Mutating an antibody Fv against a Bacillota DUF4279 protein

The antibody covered a mostly helical surface of its target, a DUF4279 domain-containing protein from Bacillota. There, leucine, methionine and tyrosine side chains lay among acidic residues and lysines. All structures and changes in binding described here were computed, and none was measured.

Target sequence: MSATRVKVKLTIEGEDLDPNIVTEKIGLTPNITHKRGEKLKNNRTRRHGSWGIIQEFEESYDISIQLNKLLGLITNKEDKLLYIKEMYSCTIIVSVIIEIENKEVPGIVIEEGFSSLVSKIGADIDIDIYIMS

Starting Fv: VH: DVQLQESGPSLVKPSQTLSLTCSVTGDSISSKIWSWIRKFPGNRLEYMGYVTDSGFTKYNPSLKSRISITRDTSKNQYYLDLNSVTTEDTATYYCANYVLEYWGQGTLVTVSA VL: DIVLTQSPATLSVTPGNSVSLSCRASQSVSTDLHWYQQKSHESPRLLIKAENIRMSGIPSRFSGSGSGTDFTLSINSVETEDFGMYFCQQTDNSPWTFGGGTKLEIK

This is the structural model for those sequences.
């Protein structure tokens, strides 16, 4: 039986970003990397470099649990993230994906610790909500 | 095109506060991170610190207790205050963006009794 | 603090010749080494960022290279407009620091 679940990811993207530089400076192993010009299906190519860490879906009724896990990974790396953003003209996005089952909507709270980090590194928060059942 | 211009006194007495203004044109200061740099006699450059669009600051530890960088988005300006100056603070002061792509023209500040 | 040692302190060159300016860091700075030019009565100008990325509008005769703690700014076929001071800067570790500079002057 499916349950309400939450996925969180942090993504850094820039036209000429080399994701290996991000890995070196941040010291975290990414789940997703792309370089500009990488081929995609249907003869398309990537327009920019990207680096991302993904905390895969888990059953949750409070997104702050997932946000705090991400916060724990990137605590003390805020200066490095800010540096990469500015040195390589990147965008930083925190994505929250919520898949709702059985009409059981999770709590959505962005706590002070997380909002402070987002503000310091100039990141966007993107929340996508899907009602599955 | 972004342009930066320093302004303030050229002469400051020891023990006083050195206060400078950076006026920015061609972009809004609220979307960027802004810094101060100084060049001492003898061509030694020192990165002094920065302020972010959210108001967070980071300062060179050698200046931490004496330095303050602030901003006024309504005037599109940001500021340097350096407290308790001595003659060793005599330098040309530059405003610039965080990663030093855009520089002001610089202003010489002499600290003398 | 990371110390950047630039050599030579002064480099005299006849226009048309090529030169190399050295910057040595007291510890590895990864790729976070940048080069600036400062002409008399002007502000510093960023030439090369992150070891070898030439900034927009900088002539192709300028190039950066390096490994570990040793970095080089190369100027092929020096022009009269190139004379002035050259500084390296590291941003790998706080506080960010500059080298002492190399003066490029006409021979």
């Amino acid at each position: 039986m499916s349950a309400t679940r939450v996925k969180v990811k942090l993504t850094i993207e820039g036209e000429d970003l080399d994701p290996n530089i991000v890995t070196e400076k941040i010291g975290l192993t990414p789940n997703i990397t792309h370089k500009r010009g990488e081929k995609l299906k249907n003869n398309r190519t990537r327009r920019h470099g990207s680096w991302g860490i993904i905390q895969e879906f888990e059953e949750s009724y409070d997104i702050s649990i997932q946000l705090n896990k991400l916060l724990g990974l990137i605590t003390n790396k805020e200066d490095k993230l800010l540096y990469i953003k500015e040195m390589y003209s990147c965008t930083i996005i925190v994505s929250v994906i919520i898949e709702i089952e059985n009409k059981e909507v999770p709590g959505i709270v962005i706590e002070e610790g997380f909002s402070s980090l987002v503000s310091k590194i100039g990141a966007d928060i993107d929340i996508d909500i899907y009602i599955m059942s | 095109d972004v342009q930066l211009q320093e302004s303030g006194p050229s002469l400051v007495k020891p023990s006083q506060t050195l206060s400078l203004t950076c006026s920015v044109t061609g972009d809004s200061i609220s979307s960027k991170i802004w810094s101060w740099i100084r060049k001492f006699p003898g061509n030694r450059l020192e990165y002094m610190g920065y302020v972010t669009d959210s108001g967070f600051t980071k300062y060179n530890p050698s200046l931490k207790s004496r330095i303050s960088i602030t901003r006024d988005t309504s005037k599109n300006q940001y500021y340097l205050d350096l407290n308790s100056v001595t003659t060793e603070d005599t330098a040309t002061y530059y405003c610039a963006n965080y990663v030093l792509e855009y520089w002001g023209q610089g202003t010489l500040v002499t600290v003398s009794a | 603090d990371i110390v950047l040692t630039q050599s030579p302190a002064t480099l005299s060159v006849t226009p048309g010749n090529s030169v190399s300016l050295s910057c040595r860091a007291s510890q590895s700075v990864s790729t976070d080494l940048h080069w600036y030019q400062q002409k008399s009565h002007e502000s510093p100008r960023l030439l090369i960022k992150a070891e070898n990325i030439r900034m927009s509008g900088i002539p192709s005769r300028f190039s950066g290279s390096g490994s570990g703690t040793d970095f080089t700014l190369s100027i092929n076929s020096v022009e009269t407009e190139d004379f002035g001071m050259y500084f390296c800067q590291q941003t790998d570790n706080s506080p960010w620091t500059f080298g002492g500079g190399t003066k490029l002057e006409i021979k």

Antibody residues are marked VH or VL, and all others belong to the target. Numbering runs sequentially along each chain rather than following an antibody scheme. Each variant was built on the running best, initially the starting Fv, and compared with it.

Variant 1 combined VH V99I with VL K49V. VH Val99, in CDR-H3, had rested against Glu86 and Met87, while framework residue VL Lys49 touched Met87 and hydrogen-bonded to its backbone. Predicted affinity was lower. The isoleucine shifted toward Tyr83, the valine could not make the backbone bond, and VL Asp32 lost its hold on Tyr83. New hydrogen bonds to Asp79 apparently did not compensate.

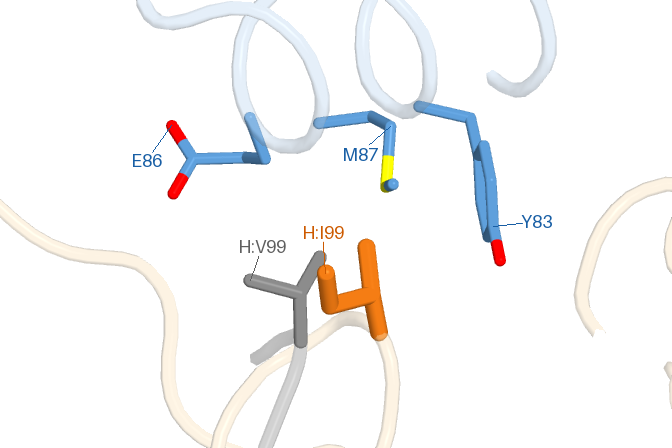
VH V99I beside target Tyr83, Glu86 and Met87, with the old side chain gray, the new one orange and target residues blue. In every panel, a dashed line is a polar contact in that particular model; the text goes by what most predictions agree on, which may be fewer bonds.

Variant 2 carried VH D53L, at a CDR-H2 aspartate with no lasting target contact. Predicted affinity was essentially unchanged, and the starting Fv was kept. The leucine found no steady partner either.

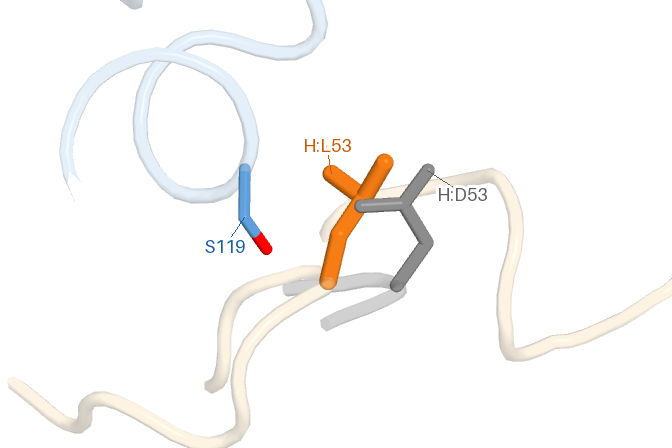
VH D53L with target Ser119.

Variant 3 paired VH Y50D with VL D92P. VH Tyr50, in CDR-H2, had leaned on Leu82, and VL Asp92, in CDR-L3, grazed Lys25. The pair was expected to reduce affinity. Neither replacement engaged the target, and VH Tyr98 left Tyr83. Uncovering the hydrophobic Leu82 may have mattered, although the proline could also have contributed.

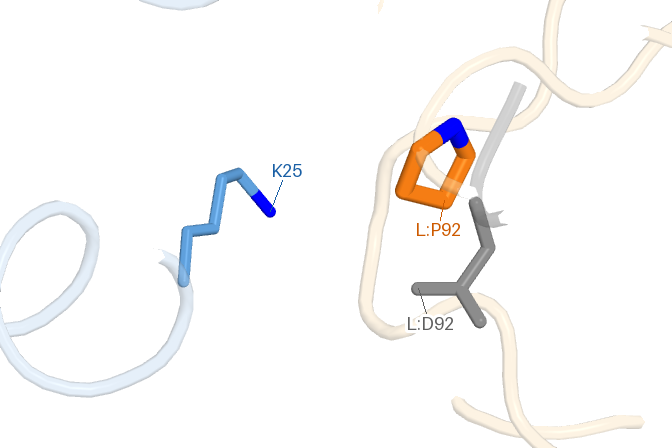
VL D92P with target Lys25.

Variant 4 made the mutation VH Y98I in CDR-H3, where the tyrosine had lain against Tyr83 and Glu86. This lowered predicted affinity. Isoleucine reached only Glu86, and VL Asp32 also lost contact with Tyr83. The branched side chain may have fitted poorly and unsettled its neighbours.

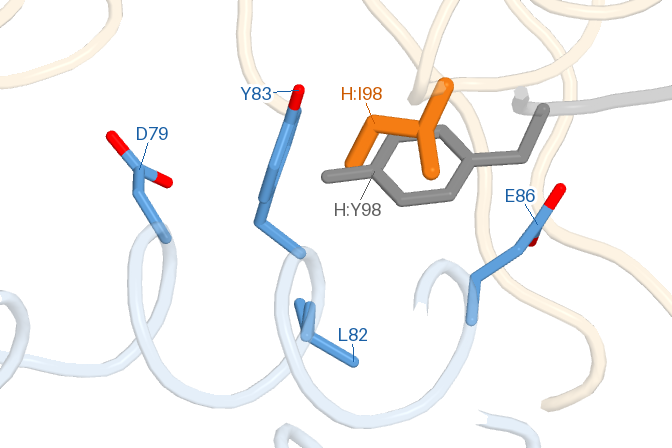
VH Y98I among target Asp79, Leu82, Tyr83 and Glu86.

Variant 5, VL W96I, replaced a CDR-L3 tryptophan that packed against Tyr83. Predicted affinity came out lower. Isoleucine made no steady contact, suggesting that the broad indole ring was needed to span the gap.

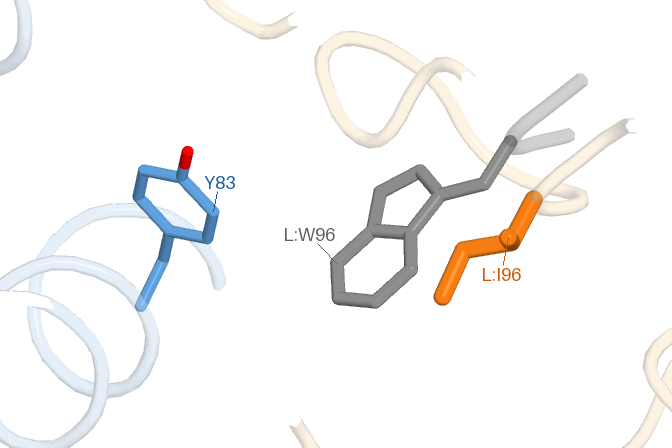
VL W96I with target Tyr83.

Variant 6 joined VH F56Y to VL T91N. VH Phe56, in CDR-H2, had lain along Lys120, and VL Thr91, in CDR-L3, both packed against Tyr83 and hydrogen-bonded to it. Predicted affinity was far lower. No reliable binding arrangement emerged, so neither the contacts nor each mutation's share could be judged.

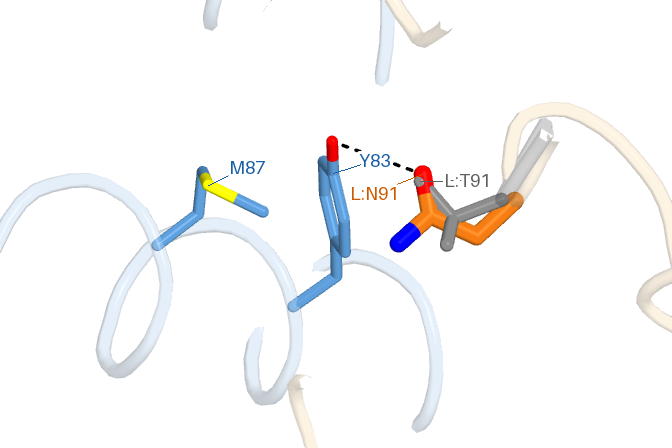
VL T91N with target Tyr83 and Met87.

Variant 7 introduced VH K32R/F56D. VH Lys32, in CDR-H1, had no regular partner on the target, while VH Phe56 rested on Lys120. Predicted affinity was higher, and this became the running best. The arginine made no steady contact, the aspartate only brushed Lys120, and VL Ile53 gained contact with Asp16. An acid near a lysine may have been favorable, but the contacts did not clearly explain the gain.

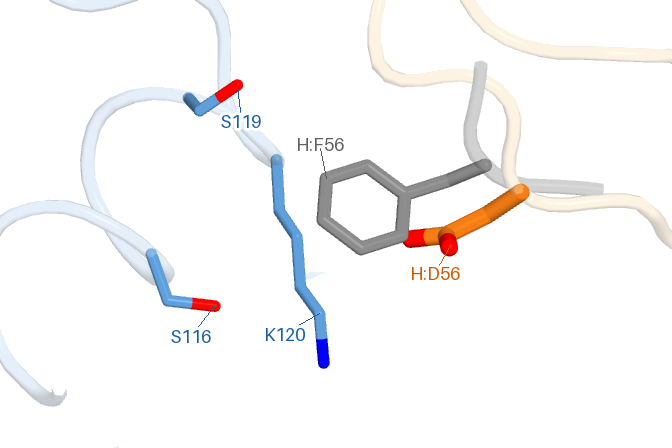
VH F56D near target Ser116, Ser119 and Lys120.

Variant 8 combined VH I33T with VL D32Y. VH Ile33, in CDR-H1, had touched Leu82 and Glu86. VL Asp32, in CDR-L1, had formed a salt bridge with Lys25 while packing against and hydrogen-bonding to Tyr83. The combination was expected to reduce affinity sharply. The backbone of VH Thr33 bonded to Glu86, and the tyrosine lay against Glu24, Lys25 and Tyr83. However, both polar links of the aspartate were gone, a plausible cost, as were the CDR-L2 contacts with Asp16 and Tyr88.

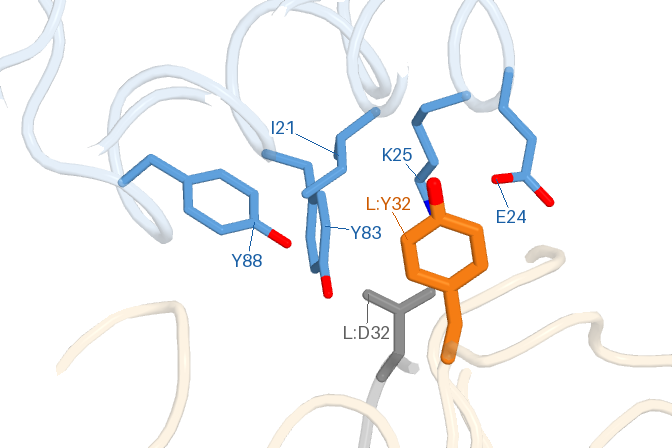
VL D32Y among target Ile21, Glu24, Lys25, Tyr83 and Tyr88.

Variant 9 carried VL D32Y/I53Y, replacing the aspartate that linked Lys25 and Tyr83 and a CDR-L2 isoleucine that covered Asp16 and Tyr88. Predicted affinity was much lower. VL Tyr32 offered packing without the aspartate's polar bonds, and VL Tyr53 merely skimmed Asp16. The similar result in variant 8 cast suspicion on the shared mutation, without isolating it.

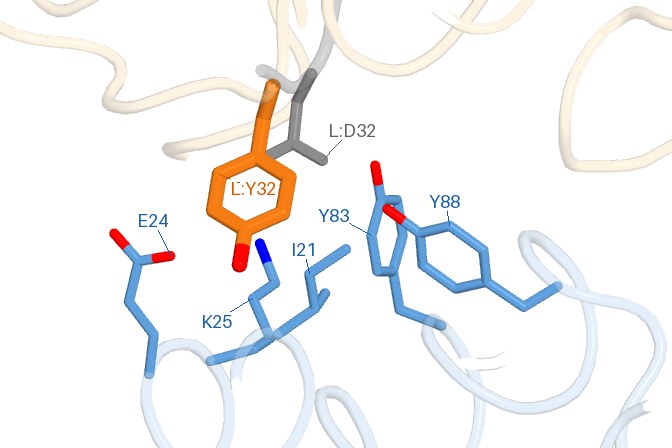
VL D32Y with target Ile21, Glu24, Lys25, Tyr83 and Tyr88.

Variant 10, VH I33S, changed only the isoleucine lying against Leu82 and Glu86. It was expected to enhance affinity and became the running best. Serine hydrogen-bonded to Glu86 through both backbone and side chain, probably suiting the carboxylate better than a hydrocarbon had. VH Asp53 now also sat close to the like-charged Glu86.

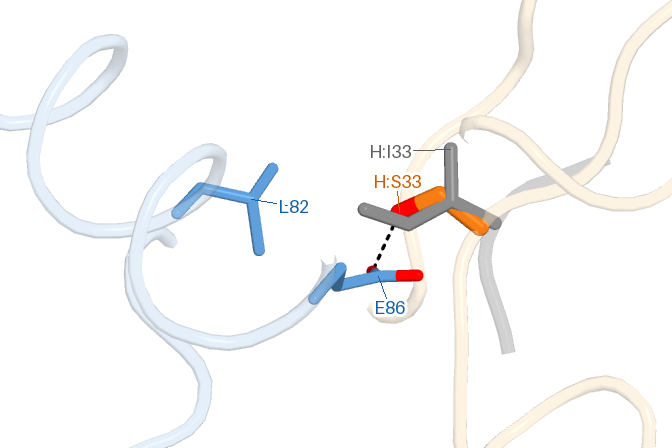
VH I33S beside target Leu82 and Glu86.

Variant 11 carried VL D32M alone, at the aspartate bonded to Lys25 and Tyr83. Predicted affinity was far lower. Methionine still touched Tyr83 but made neither polar bond, and a salt bridge between VL Lys49 and Asp16 also disappeared. Together with the tyrosine variants, this suggested that packing could not replace the carboxylate.

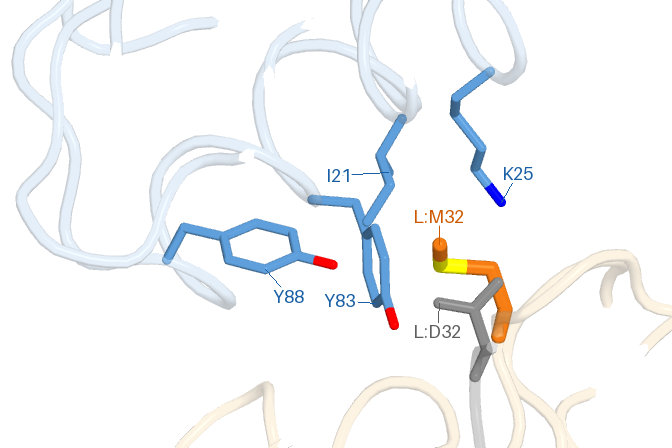
VL D32M among target Ile21, Lys25, Tyr83 and Tyr88.

Variant 12 paired VH V99P with VL T31S. The valine had contacted Glu86 and Met87, and the CDR-L1 threonine just reached Ile21. The result was lower predicted affinity. Both replacements kept those contacts, and VL Asp92 even gained a salt bridge to Lys25, so the contacts left the decline unexplained. Proline may have constrained CDR-H3 unfavorably.

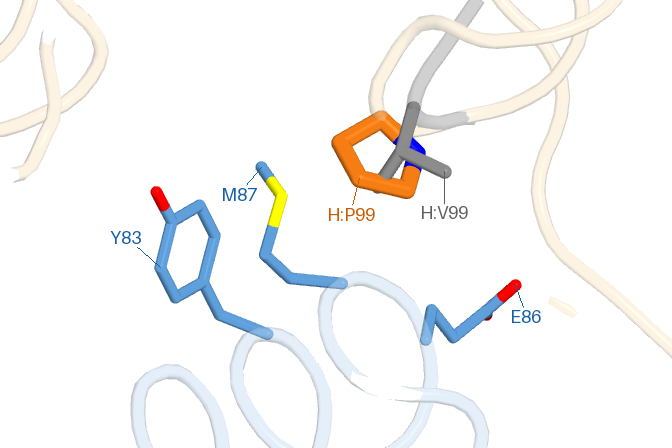
VH V99P beside target Tyr83, Glu86 and Met87.

Variant 13, VH Y98S, removed the ring lying against Tyr83 and Glu86. Predicted affinity stayed about level, and the running best was retained. Serine hydrogen-bonded to Glu86, which may have offset the lost packing in a way that isoleucine could not in variant 4.

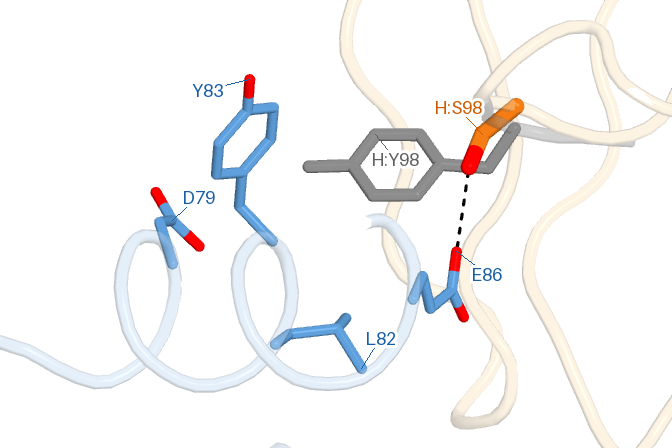
VH Y98S among target Asp79, Leu82, Tyr83 and Glu86.

Variant 14 made the mutation VL T91I, at the threonine that touched and hydrogen-bonded to Tyr83. A large reduction in affinity was predicted. Isoleucine kept the packing, but the Fv shifted on the target, and neither this position nor VL Asp32 bonded to Tyr83 any longer. The small hydroxyl-bearing side chain probably helped set the antibody's orientation.

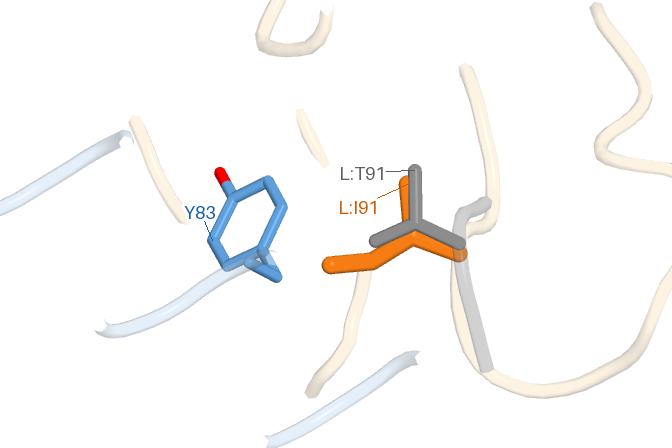
VL T91I with target Tyr83, the old binder laid onto the new pose.

Variant 15 introduced VH T52M/Y98G. The CDR-H2 threonine had rested on Leu82, and the tyrosine on Tyr83 and Glu86. These mutations were expected to reduce affinity. Methionine reached both Asp79 and Leu82, but glycine scarcely met Glu86, and VL Lys49 lost its salt bridge to Asp16. Glycine offered neither a ring nor a hydroxyl, a possible cause, though methionine was not tested separately.

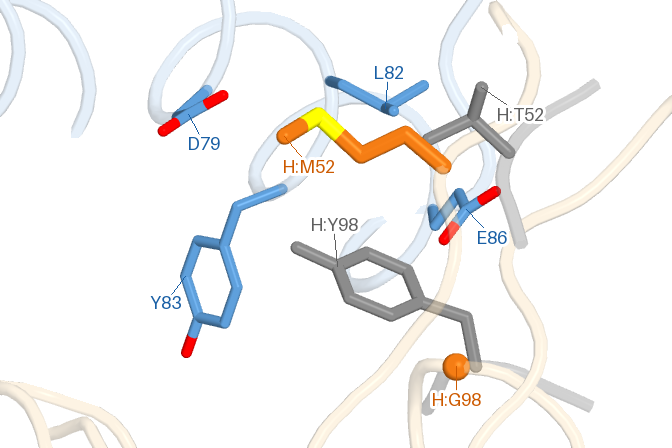
VH T52M/Y98G among target Asp79, Leu82, Tyr83 and Glu86.

Variant 16 returned to VH D53L, with the aspartate now lying near the negative charge of Glu86. Predicted affinity was higher, and the mutation was kept. Leucine removed the like-charge pairing and settled against Leu82 and Gly122. It had made no difference in variant 2, so its value appeared to depend on the intervening mutations, perhaps because VH I33S had left room beside Leu82.

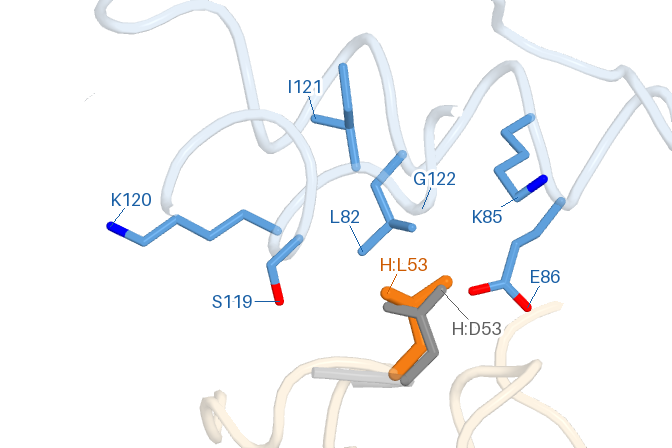
VH D53L among target Leu82, Lys85, Glu86, Ser119, Lys120, Ile121 and Gly122.

Variant 16 was the best design overall, with far higher predicted affinity than the starting Fv. It carried VH K32R/I33S/D53L/F56D and an unchanged VL.

Final Fv: VH: DVQLQESGPSLVKPSQTLSLTCSVTGDSISSRSWSWIRKFPGNRLEYMGYVTLSGDTKYNPSLKSRISITRDTSKNQYYLDLNSVTTEDTATYYCANYVLEYWGQGTLVTVSA VL: DIVLTQSPATLSVTPGNSVSLSCRASQSVSTDLHWYQQKSHESPRLLIKAENIRMSGIPSRFSGSGSGTDFTLSINSVETEDFGMYFCQQTDNSPWTFGGGTKLEIK

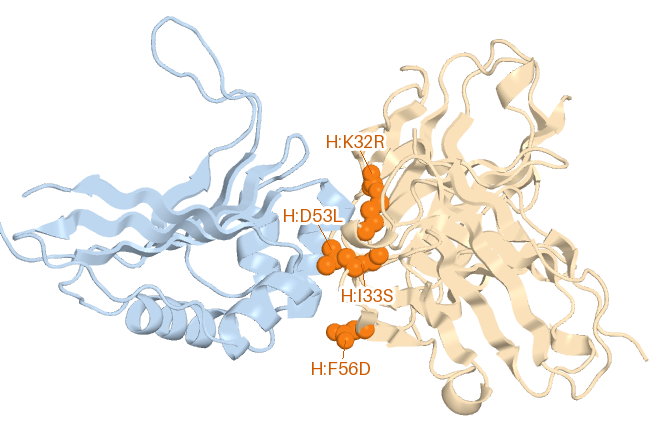
The final complex, with the target pale blue, the binder pale orange and side chains that differ from the start as orange spheres.

On this target, the predictions favored a precise grip on Tyr83: an aspartate at VL 32 that also paired with Lys25, a threonine hydroxyl at VL 91 and a large aromatic ring at VL 96. Glu86 was best met by a small hydrogen-bond donor at VH 33, and Leu82 by a hydrophobic side chain at VH 53 once that serine and VH K32R/F56D were in place. VH 98 accepted tyrosine or serine. The best design also kept VH Val99 and VL Lys49 against Met87, VH Lys58 paired with Asp79, and VL Ile53 over Asp16 and Tyr88, although none was tested alone. The predictions argued against trading the polar bonds to Tyr83 and Lys25 for hydrophobic bulk, shrinking VL Trp96, putting isoleucine at VH 98, or leaving an acid close to Glu86.